# Editing a nanobody against gamma-glutamylcyclotransferase

Target, gamma-glutamylcyclotransferase from Arcticibacterium luteifluviistationis: MSLLFVYGTLMKKYKPNEWSAFLQKNATYVGEASVEGKLYRIDFYPGLVKAEGTVYGEVYKLHEPELVLPRLDDYEDFRPDNLDDSLYLRENVEVKMLHNQKKKTSLIYYFNKSVKYYSEITSGRFSPL

Starting nanobody, numbered sequentially along the chain: DVQLVESGGGLVNPGGSLRLSCAASGRTISTDSMGWFRQAPGKEREFVVAISRTGSTHDAVSLEGRFTISRDNAKNTVYLQINSLRPEDTAVYYCASRKASPSFAKLSPGIAEYWGQGTLVTVSS

Backbone model:
């Protein structure tokens, strides 16, 4: 069973796009959750880094992770054979479900470049614009 | 050693059009994410448009679709077509690249790996 926590353009509450449609077709929405970290606006998409703070997002249960994850890895530019060059890193993280406060292990994409060029989204919630 | 060299800048009238070129050397750009940025005097460098290795593009929404990127892999070159030029488009325009295979080009100042020297576009007011 593979859960995925998304906090940006893949969320169903973000405006529809090819990749959120792909996720919704290949996964079941589980609910809203939070994770420890800080959120930055990279462009029209955000980046989450490990830090003290709270970031909010959505959790999905992937139907066929072995088929879905390579496509998401391409979108996020996660390069398992070259971690240093990756734009995002896919890792496991503990998330906390908002409706019942239960903790779950989920996959997440962490931003893997410096955030010095970008502004923090201090609310921890990426806004669909 | 990798070089990106922009050309085609100059003085233009409002409402006009301009095509910028970015010739790459030292690496074949056919698998790279390529993009254009601009920097107006006293402002931070901002994203304009990018193109993936597969030809998918995206642009800054605030630019209202007036900026179009294309690539010619045979010439190892990318282009920026700028239409309906306005005085606020006056800036130094930079070509940028990132070695990447993603089907969607994500570029920003902190992500780009190679930069050109820039070419100045001046739109008369």
């Amino acid at each position: 069973m593979s859960l995925l926590f998304v906090y940006g353009t893949l969320m169903k509450k973000y405006k529809p796009n090819e990749w959120s449609a792909f996720l919704q077709k290949n996964a079941t929405y589980v609910g809203e959750a939070s994770v420890e970290g800080k959120l930055y606006r990279i462009d029209f998409y955000p980046g989450l880094v490990k830090a003290e703070g709270t970031v909010y997002g959505e959790v999905y249960k992937l139907h066929e992770p072995e088929l879905v994850l390579p496509r998401l890895d391409d979108y996020e530019d996660f390069r398992p054979d070259n971690l240093d060059d990756s734009l995002y890193l896919r890792e496991n993280v503990e998330v906390k479900m908002l409706h019942n406060q239960k903790k779950k292990t989920s996959l997440i994409y962490y931003f893997n470049k410096s955030v010095k060029y970008y502004s923090e989204i201090t609310s921890g919630r990426f806004s669909p614009l | 050693d990798v070089q990106l060299v922009e050309s085609g800048g100059g003085l233009v009238n409002p409402g006009g059009s301009l095509r910028l070129s970015c010739a790459a050397s030292g690496r074949t750009i056919s698998t790279d994410s390529m993009g254009w940025f601009r920097q107006a005097p006293g402002k931070e460098r901002e994203f304009v448009v990018a193109i993936s290795r597969t030809g998918s593009t995206h642009d800054a929404v605030s630019l209202e679709g007036r900026f179009t990127i294309s690539r010619d892999n045979a010439k190892n070159t990318v282009y920026l077509q700028i239409n309906s030029l306005r005085p606020e488009d006056t800036a130094v325009y930079y070509c940028a690249s990132r070695k990447a295979s993603p089907s969607f080009a994500k570029l920003s100042p902190g992500i780009a790996e190679y930069w050109g020297q820039g070419t100045l576009v001046t739109v008369s007011s």

All structures and binding outcomes here are computed predictions rather than measurements.

## Ser108→Tyr/Gly110→Tyr

In the binder's CDR3 loop, Ser108 grazes target Ile42 and Tyr118, and Gly110 grazes Tyr118. How would you describe the impact of two tyrosines on binding?

Strongly negative, the prediction says. No reliable pose emerges, possibly because the rings crowd the loop.

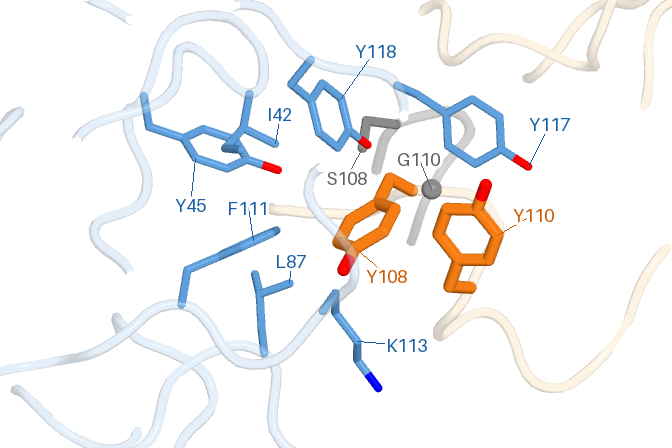
Ser108→Tyr/Gly110→Tyr near target Ile42 and Tyr118, with old side chains gray, new ones orange and target residues blue. Throughout, dashed lines are the polar contacts of just the one model drawn; the text goes by what most predictions agree on, which may be fewer bonds.

## Phe104→Ile/Ser108→Asn

Binder Phe104 brushes target Tyr75, while Ser108 skims Ile42 and Tyr118. Does this pair tend to improve or spoil binding?

It is predicted to spoil it. The pose is uncertain, so contacts cannot explain why.

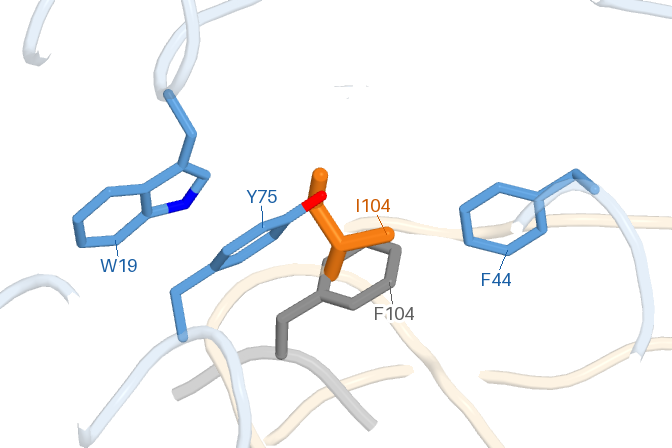
Phe104→Ile near target Trp19, Phe44 and Tyr75.

## Ser103→Lys/Leu107→Tyr

In CDR3, Ser103 rests against target Asp74, and Leu107 grazes Tyr45. How do these edits look for binding?

Poor; predicted binding deteriorates, with no dependable pose. Lysine complements aspartate's charge but may be too long here.

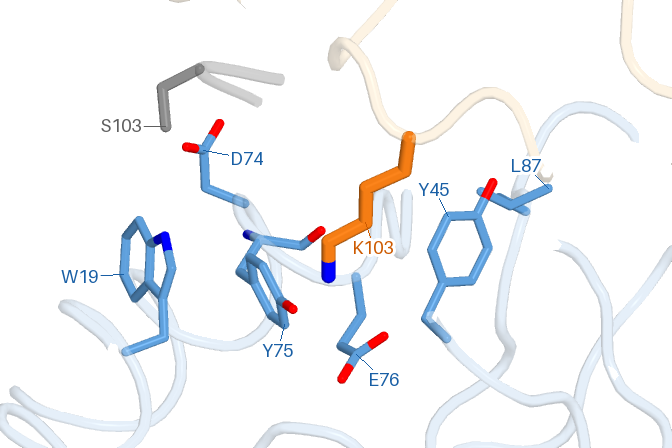
Ser103→Lys, overlaid on the earlier pose, near target Asp74 and Tyr75.

## Arg53→Glu/Ser103→Ala

Arg53 in CDR2 has no lasting target contact, while binder Ser103 meets target Asp74. What impact do these edits have?

A very negative one is predicted, leaving the pose unresolved. Either the charge reversal or the lost hydroxyl could be responsible.

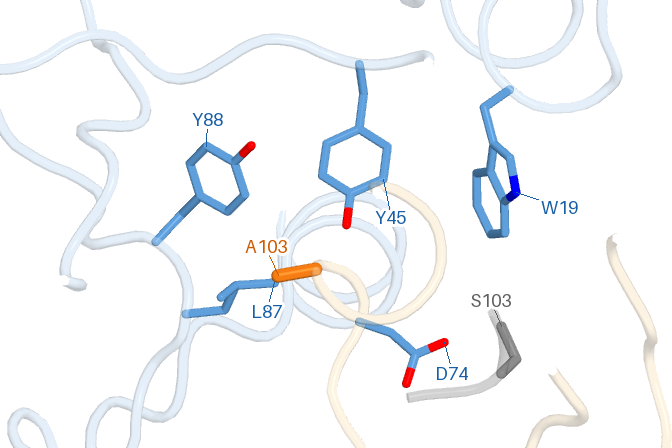
Ser103→Ala, overlaid on the earlier pose, near target Trp19 and Asp74.

## Arg53→Tyr/Gly110→Tyr

Binder Arg53 lacks a steady partner, and Gly110 just reaches target Tyr118. Do tyrosines here help or harm binding?

They harm predicted binding greatly, and no clear pose forms. Tyr110 recurs from the first step, making it a suspect, though it is not tested alone.

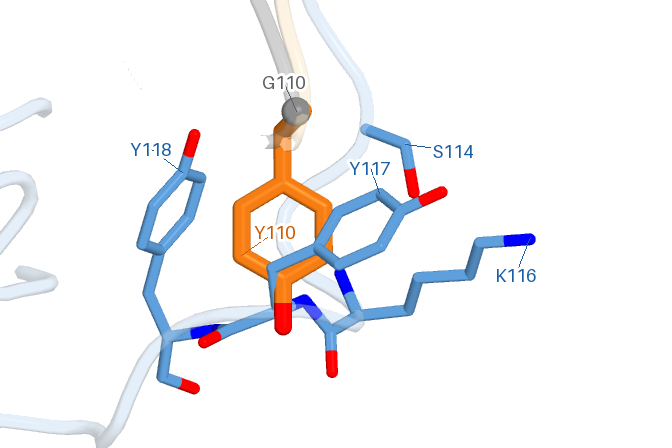
Gly110→Tyr, overlaid on the earlier pose, near target Tyr117 and Tyr118.

## Pro102→Ile/Leu107→Pro

In CDR3, Pro102 lies against target Asp74, and Leu107 brushes Tyr45. How does this pair look?

Very poor; modelled binding falls sharply, without a settled pose. Relocating a proline may distort the loop's backbone.

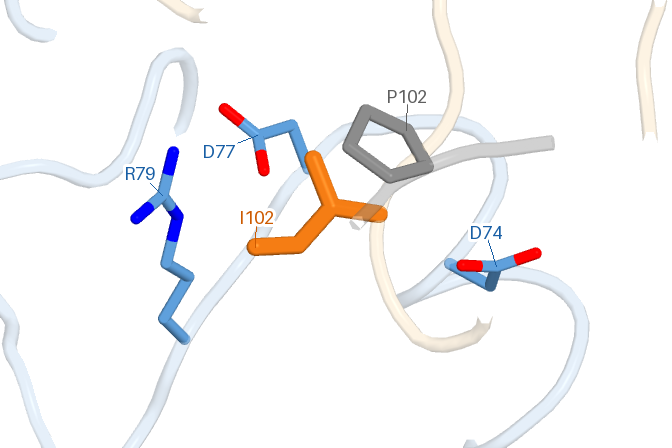
Pro102→Ile near target Asp74, Asp77 and Arg79.

## Ser101→His/Leu107→Phe

Binder Ser101 lightly touches target Asp74 and Arg79, as Leu107 does Tyr45. How would you describe the effect of adding rings?

Negative, by prediction. The pose is unreliable, perhaps because of the added bulk, and the starting sequence remains the working design.

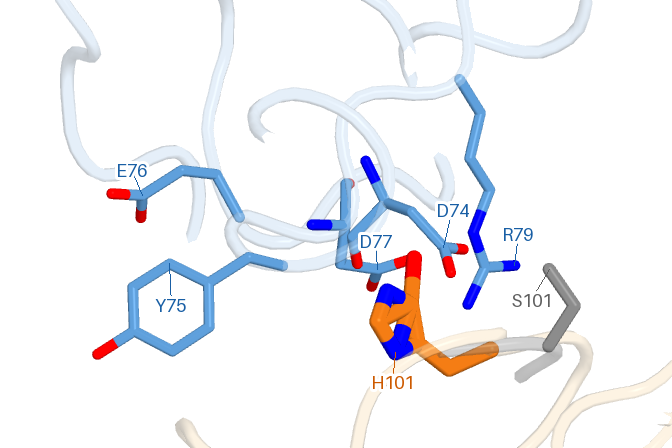
Ser101→His near target Asp74, Asp77 and Arg79.

## Ala100→Ser/Ser108→Gly

In CDR3, Ala100 skims target Asp77 and Arg79, and Ser108 skims Ile42 and Tyr118. Does this step improve or spoil binding?

It improves predicted binding, and both edits enter the working design. Neither new residue makes much contact, but binder Pro109 now rests on target Tyr117 and forms a backbone hydrogen bond to Tyr118. Glycine may let the loop settle closer, although Ser100 could also contribute.

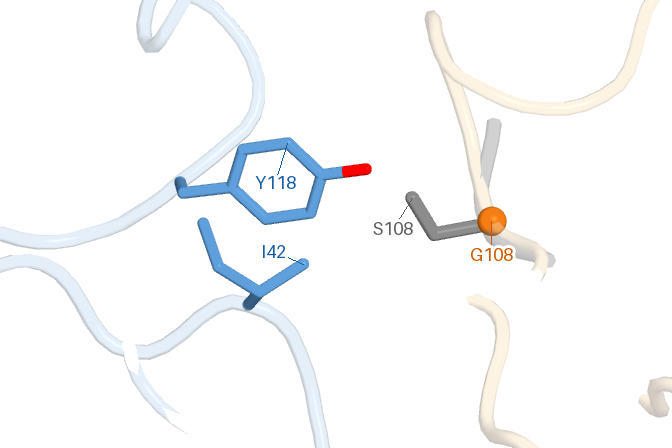
Ser108→Gly near target Ile42 and Tyr118.

## Arg98→Lys/Gly108→Thr

Binder Arg98 forms a salt bridge with target Asp77 and a hydrogen bond to Asp85's backbone, near the like-charged Arg79 and Lys113. Binder Gly108 grazes target Tyr118. How do the replacements look?

Very poor; predicted binding drops steeply, with no trustworthy pose. Lysine may not reproduce arginine's hydrogen bonding, or branched threonine may restrict the loop.

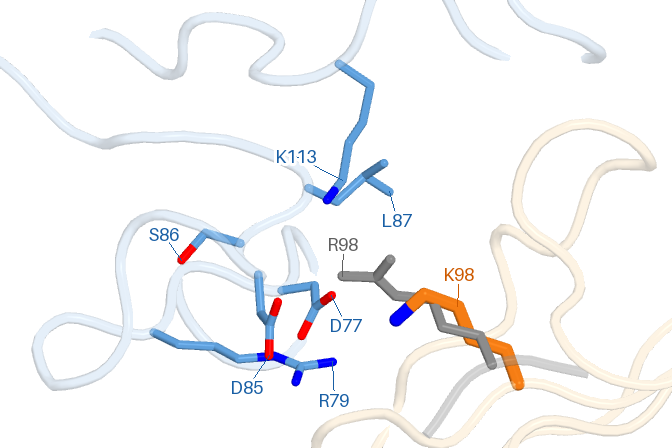
Arg98→Lys near target Asp77, Arg79 and Asp85.

## Pro102→Met/Leu107→Ile

Binder Pro102 sits against target Asp74 and Asp77, while Leu107 brushes Tyr45. What is the impact of these edits?

Negligible in the prediction, so neither is kept. Met102 meets target Tyr75 and Asp77, and Ile107 still brushes Tyr45. Binder His58 and Ser101 gain hydrogen bonds to target Asp43 and Asp74 respectively, perhaps offset by binder Ser103 losing its bond to Asp74.

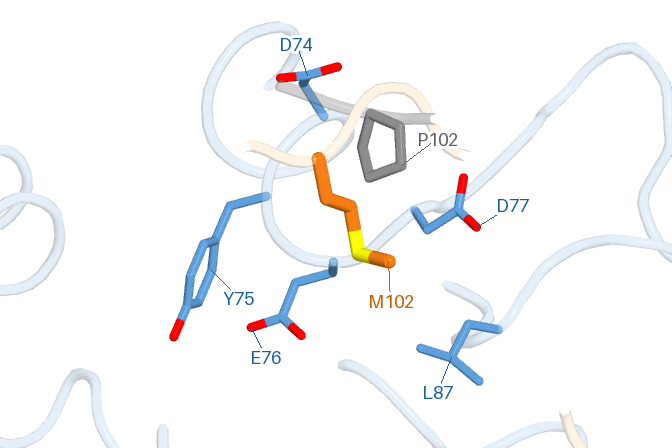
Pro102→Met near target Asp74, Tyr75 and Asp77.

## Ser103→Arg/Lys106→Asn

Binder Ser103 hydrogen-bonds to target Asp74. Binder Lys106 lies against target Tyr45, Tyr75 and Leu87, bonds to Tyr75's backbone and pairs with Glu76. Do the edits strengthen or weaken binding?

They weaken it greatly, as modelled. Arg103 leans on target Tyr75, while Asn106 only grazes Tyr45. Losing the Asp74 bonds, the salt bridge and lysine's packing probably explains the decline.

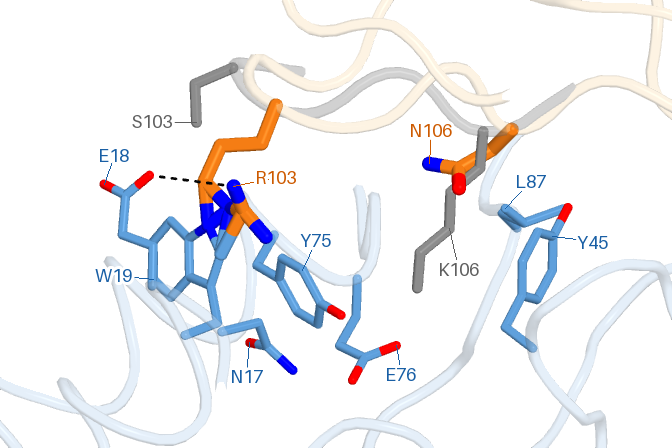
Ser103→Arg/Lys106→Asn near target Tyr45, Tyr75 and Glu76.

## Ser56→Arg/Phe104→His

Ser56 in CDR2 has no stable contact, while binder Phe104 nestles against target Phe44 and Tyr75. How does this pair look for binding?

Unremarkable, with predicted binding about unchanged, and neither edit is kept. Arg56 forms a salt bridge with target Glu18. His104 touches target Asp77 and Leu87 and bonds to Tyr75's backbone, while binder Lys106 loses its bond there. Gains and losses may cancel.

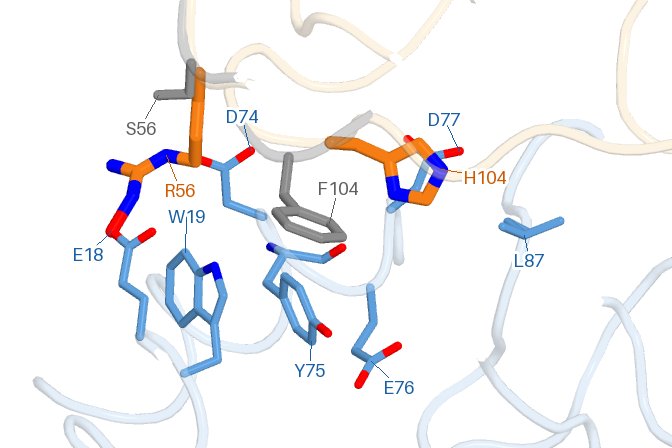
Ser56→Arg/Phe104→His near target Glu18, Tyr75 and Asp77.

## Ser100→Trp/Gly110→Phe

Binder Ser100 grazes target Asp77 and Arg79, and Gly110 grazes Lys113 and Tyr117. How would you describe the impact of these aromatics?

Strongly negative, by computation. No convincing pose appears; large nonpolar rings may fit badly beside these charged residues.

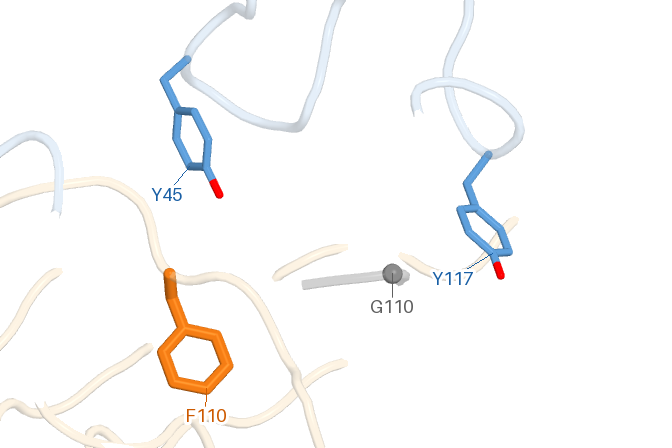
Gly110→Phe, overlaid on the earlier pose, near target Tyr45 and Tyr117.

## Lys99→Arg/Phe104→Ser

In CDR3, Lys99's backbone bonds to target Arg79, and Phe104 contacts Phe44 and Tyr75. Does this step tend to improve or spoil binding?

It improves predicted binding greatly, and both edits are carried forward. Arg99 keeps the backbone bond, Ser104 meets target Asp77, and binder Ser101 gains hydrogen bonds to target Asp74. Binder Arg98 and Lys106 lose their bonds to the target backbone, but Arg98 also escapes target Lys113's like charge. A small polar residue at 104 may seat the loop better on this acidic patch, though neither edit is isolated.

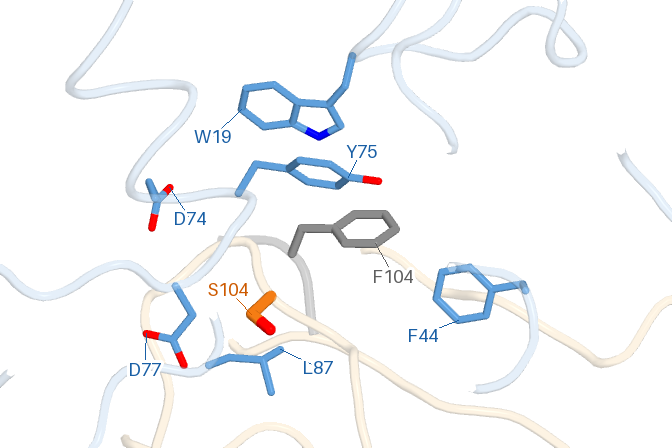
Phe104→Ser near target Asp74, Tyr75 and Asp77.

## Ser104→Leu/Ile111→Leu

In CDR3, Ser104 touches target Asp77, and Ile111 fits against target Leu87, Phe111 and Lys113. How do leucines look here?

Very poor; expected binding deteriorates sharply, and the pose becomes uncertain. Hydrophobic bulk returning to 104 may be the cause, or the altered branching at 111.

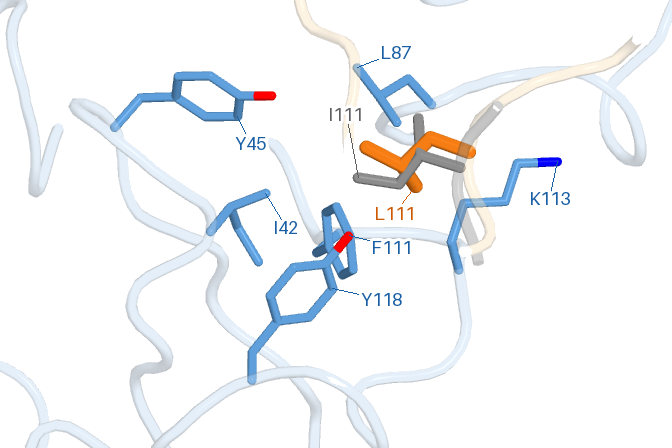
Ile111→Leu near target Leu87, Phe111 and Lys113.

## His58→Phe/Gly110→His

His58 in CDR2 rests on target Phe44, while binder Gly110 skims target Lys113 and Tyr117. What impact does this pair have?

A positive one is predicted, and both edits join the working design. Phe58 contacts target Thr9, Asn17, Phe44 and Tyr75, and His110 replaces binder Pro109 against target Tyr117. Binder Ser56 gains hydrogen bonds to target Glu18 and Trp19, and framework Phe37 meets target Asp43. These gains plausibly outweigh hydrogen bonds lost by binder Arg99 and Ser101.

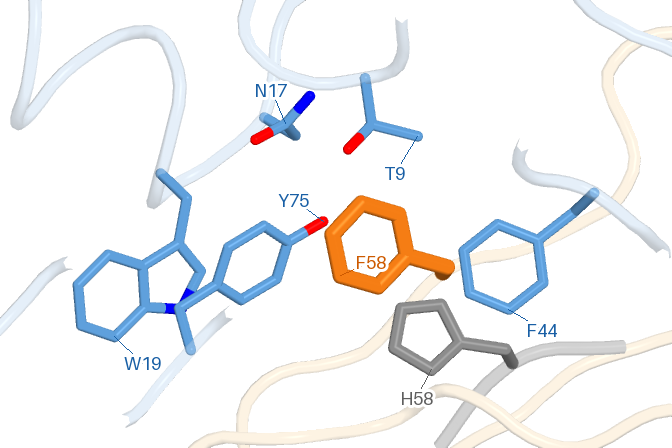
His58→Phe near target Thr9, Asn17, Phe44 and Tyr75.

## Lys106→Leu/Leu107→His

Binder Lys106 pairs with target Glu76 amid Tyr45, Tyr75, Leu87 and Tyr88, and binder Leu107's backbone bonds to Tyr45. Do these edits help or harm binding?

They are predicted to harm it severely, leaving no reliable pose. Leucine cannot form lysine's salt bridge, a likely reason, though His107 may share the blame.

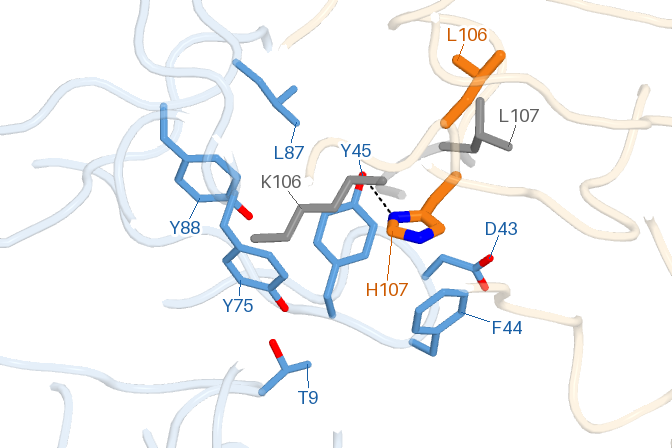
Lys106→Leu/Leu107→His near target Tyr45, Tyr75 and Tyr88.

## Ser56→Arg/Phe58→His

Binder Ser56 bonds to target Glu18 and Trp19, and Phe58 touches Thr9, Asn17, Phe44 and Tyr75. How does this step look?

Very poor; computed binding falls far, so the working design stands. Arg56 forms a salt bridge with target Glu18, but His58 retains only Phe44. Binder Phe37, Asp59 and Val61 lose target Asp43, Lys15 and Pro128 respectively. Arg56 is tolerated in an earlier pair, so losing Phe58 seems the likelier cause.

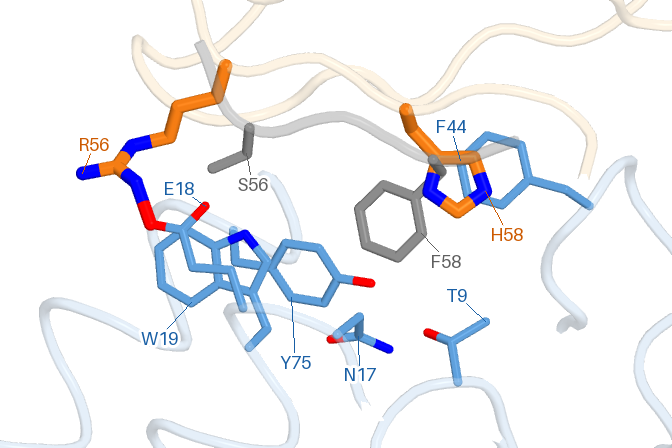
Ser56→Arg/Phe58→His near target Glu18, Trp19 and Phe44.

## What this target wants from a binder

The best design, predicted to bind far better than the start, carries His58→Phe/Lys99→Arg/Ala100→Ser/Phe104→Ser/Ser108→Gly/Gly110→His: DVQLVESGGGLVNPGGSLRLSCAASGRTISTDSMGWFRQAPGKEREFVVAISRTGSTFDAVSLEGRFTISRDNAKNTVYLQINSLRPEDTAVYYCASRRSSPSSAKLGPHIAEYWGQGTLVTVSS

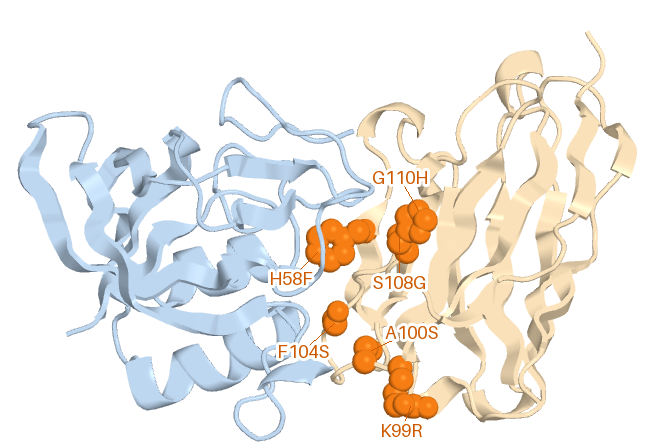
The final complex, with the target pale blue, the binder pale orange and side chains that differ from the start as orange spheres.

Because the edits come in pairs, preferences at single positions are inferences. The predictions favor a CDR3 that complements the target's acidic patch: small polar serines at 101, 103 and 104 against Asp74 and Asp77, Arg98 paired with Asp77, and the long, positive Lys106 reaching Glu76 among the target's tyrosines.

They also favor flexible glycine at binder 108, His110 against target Tyr117, and Ile111 against target Leu87. In CDR2, they favor Phe58 beside target Phe44 and Tyr75, supported by Ser56's hydrogen bonds and Asp59's salt bridge, while framework Phe37 and Phe47 cover target Asp43.

The predictions argue against replacing binder Arg98, Ser103 or Lys106, and against hydrophobic bulk at 104, rings at 107, larger residues at 108, and tyrosine or phenylalanine at 110.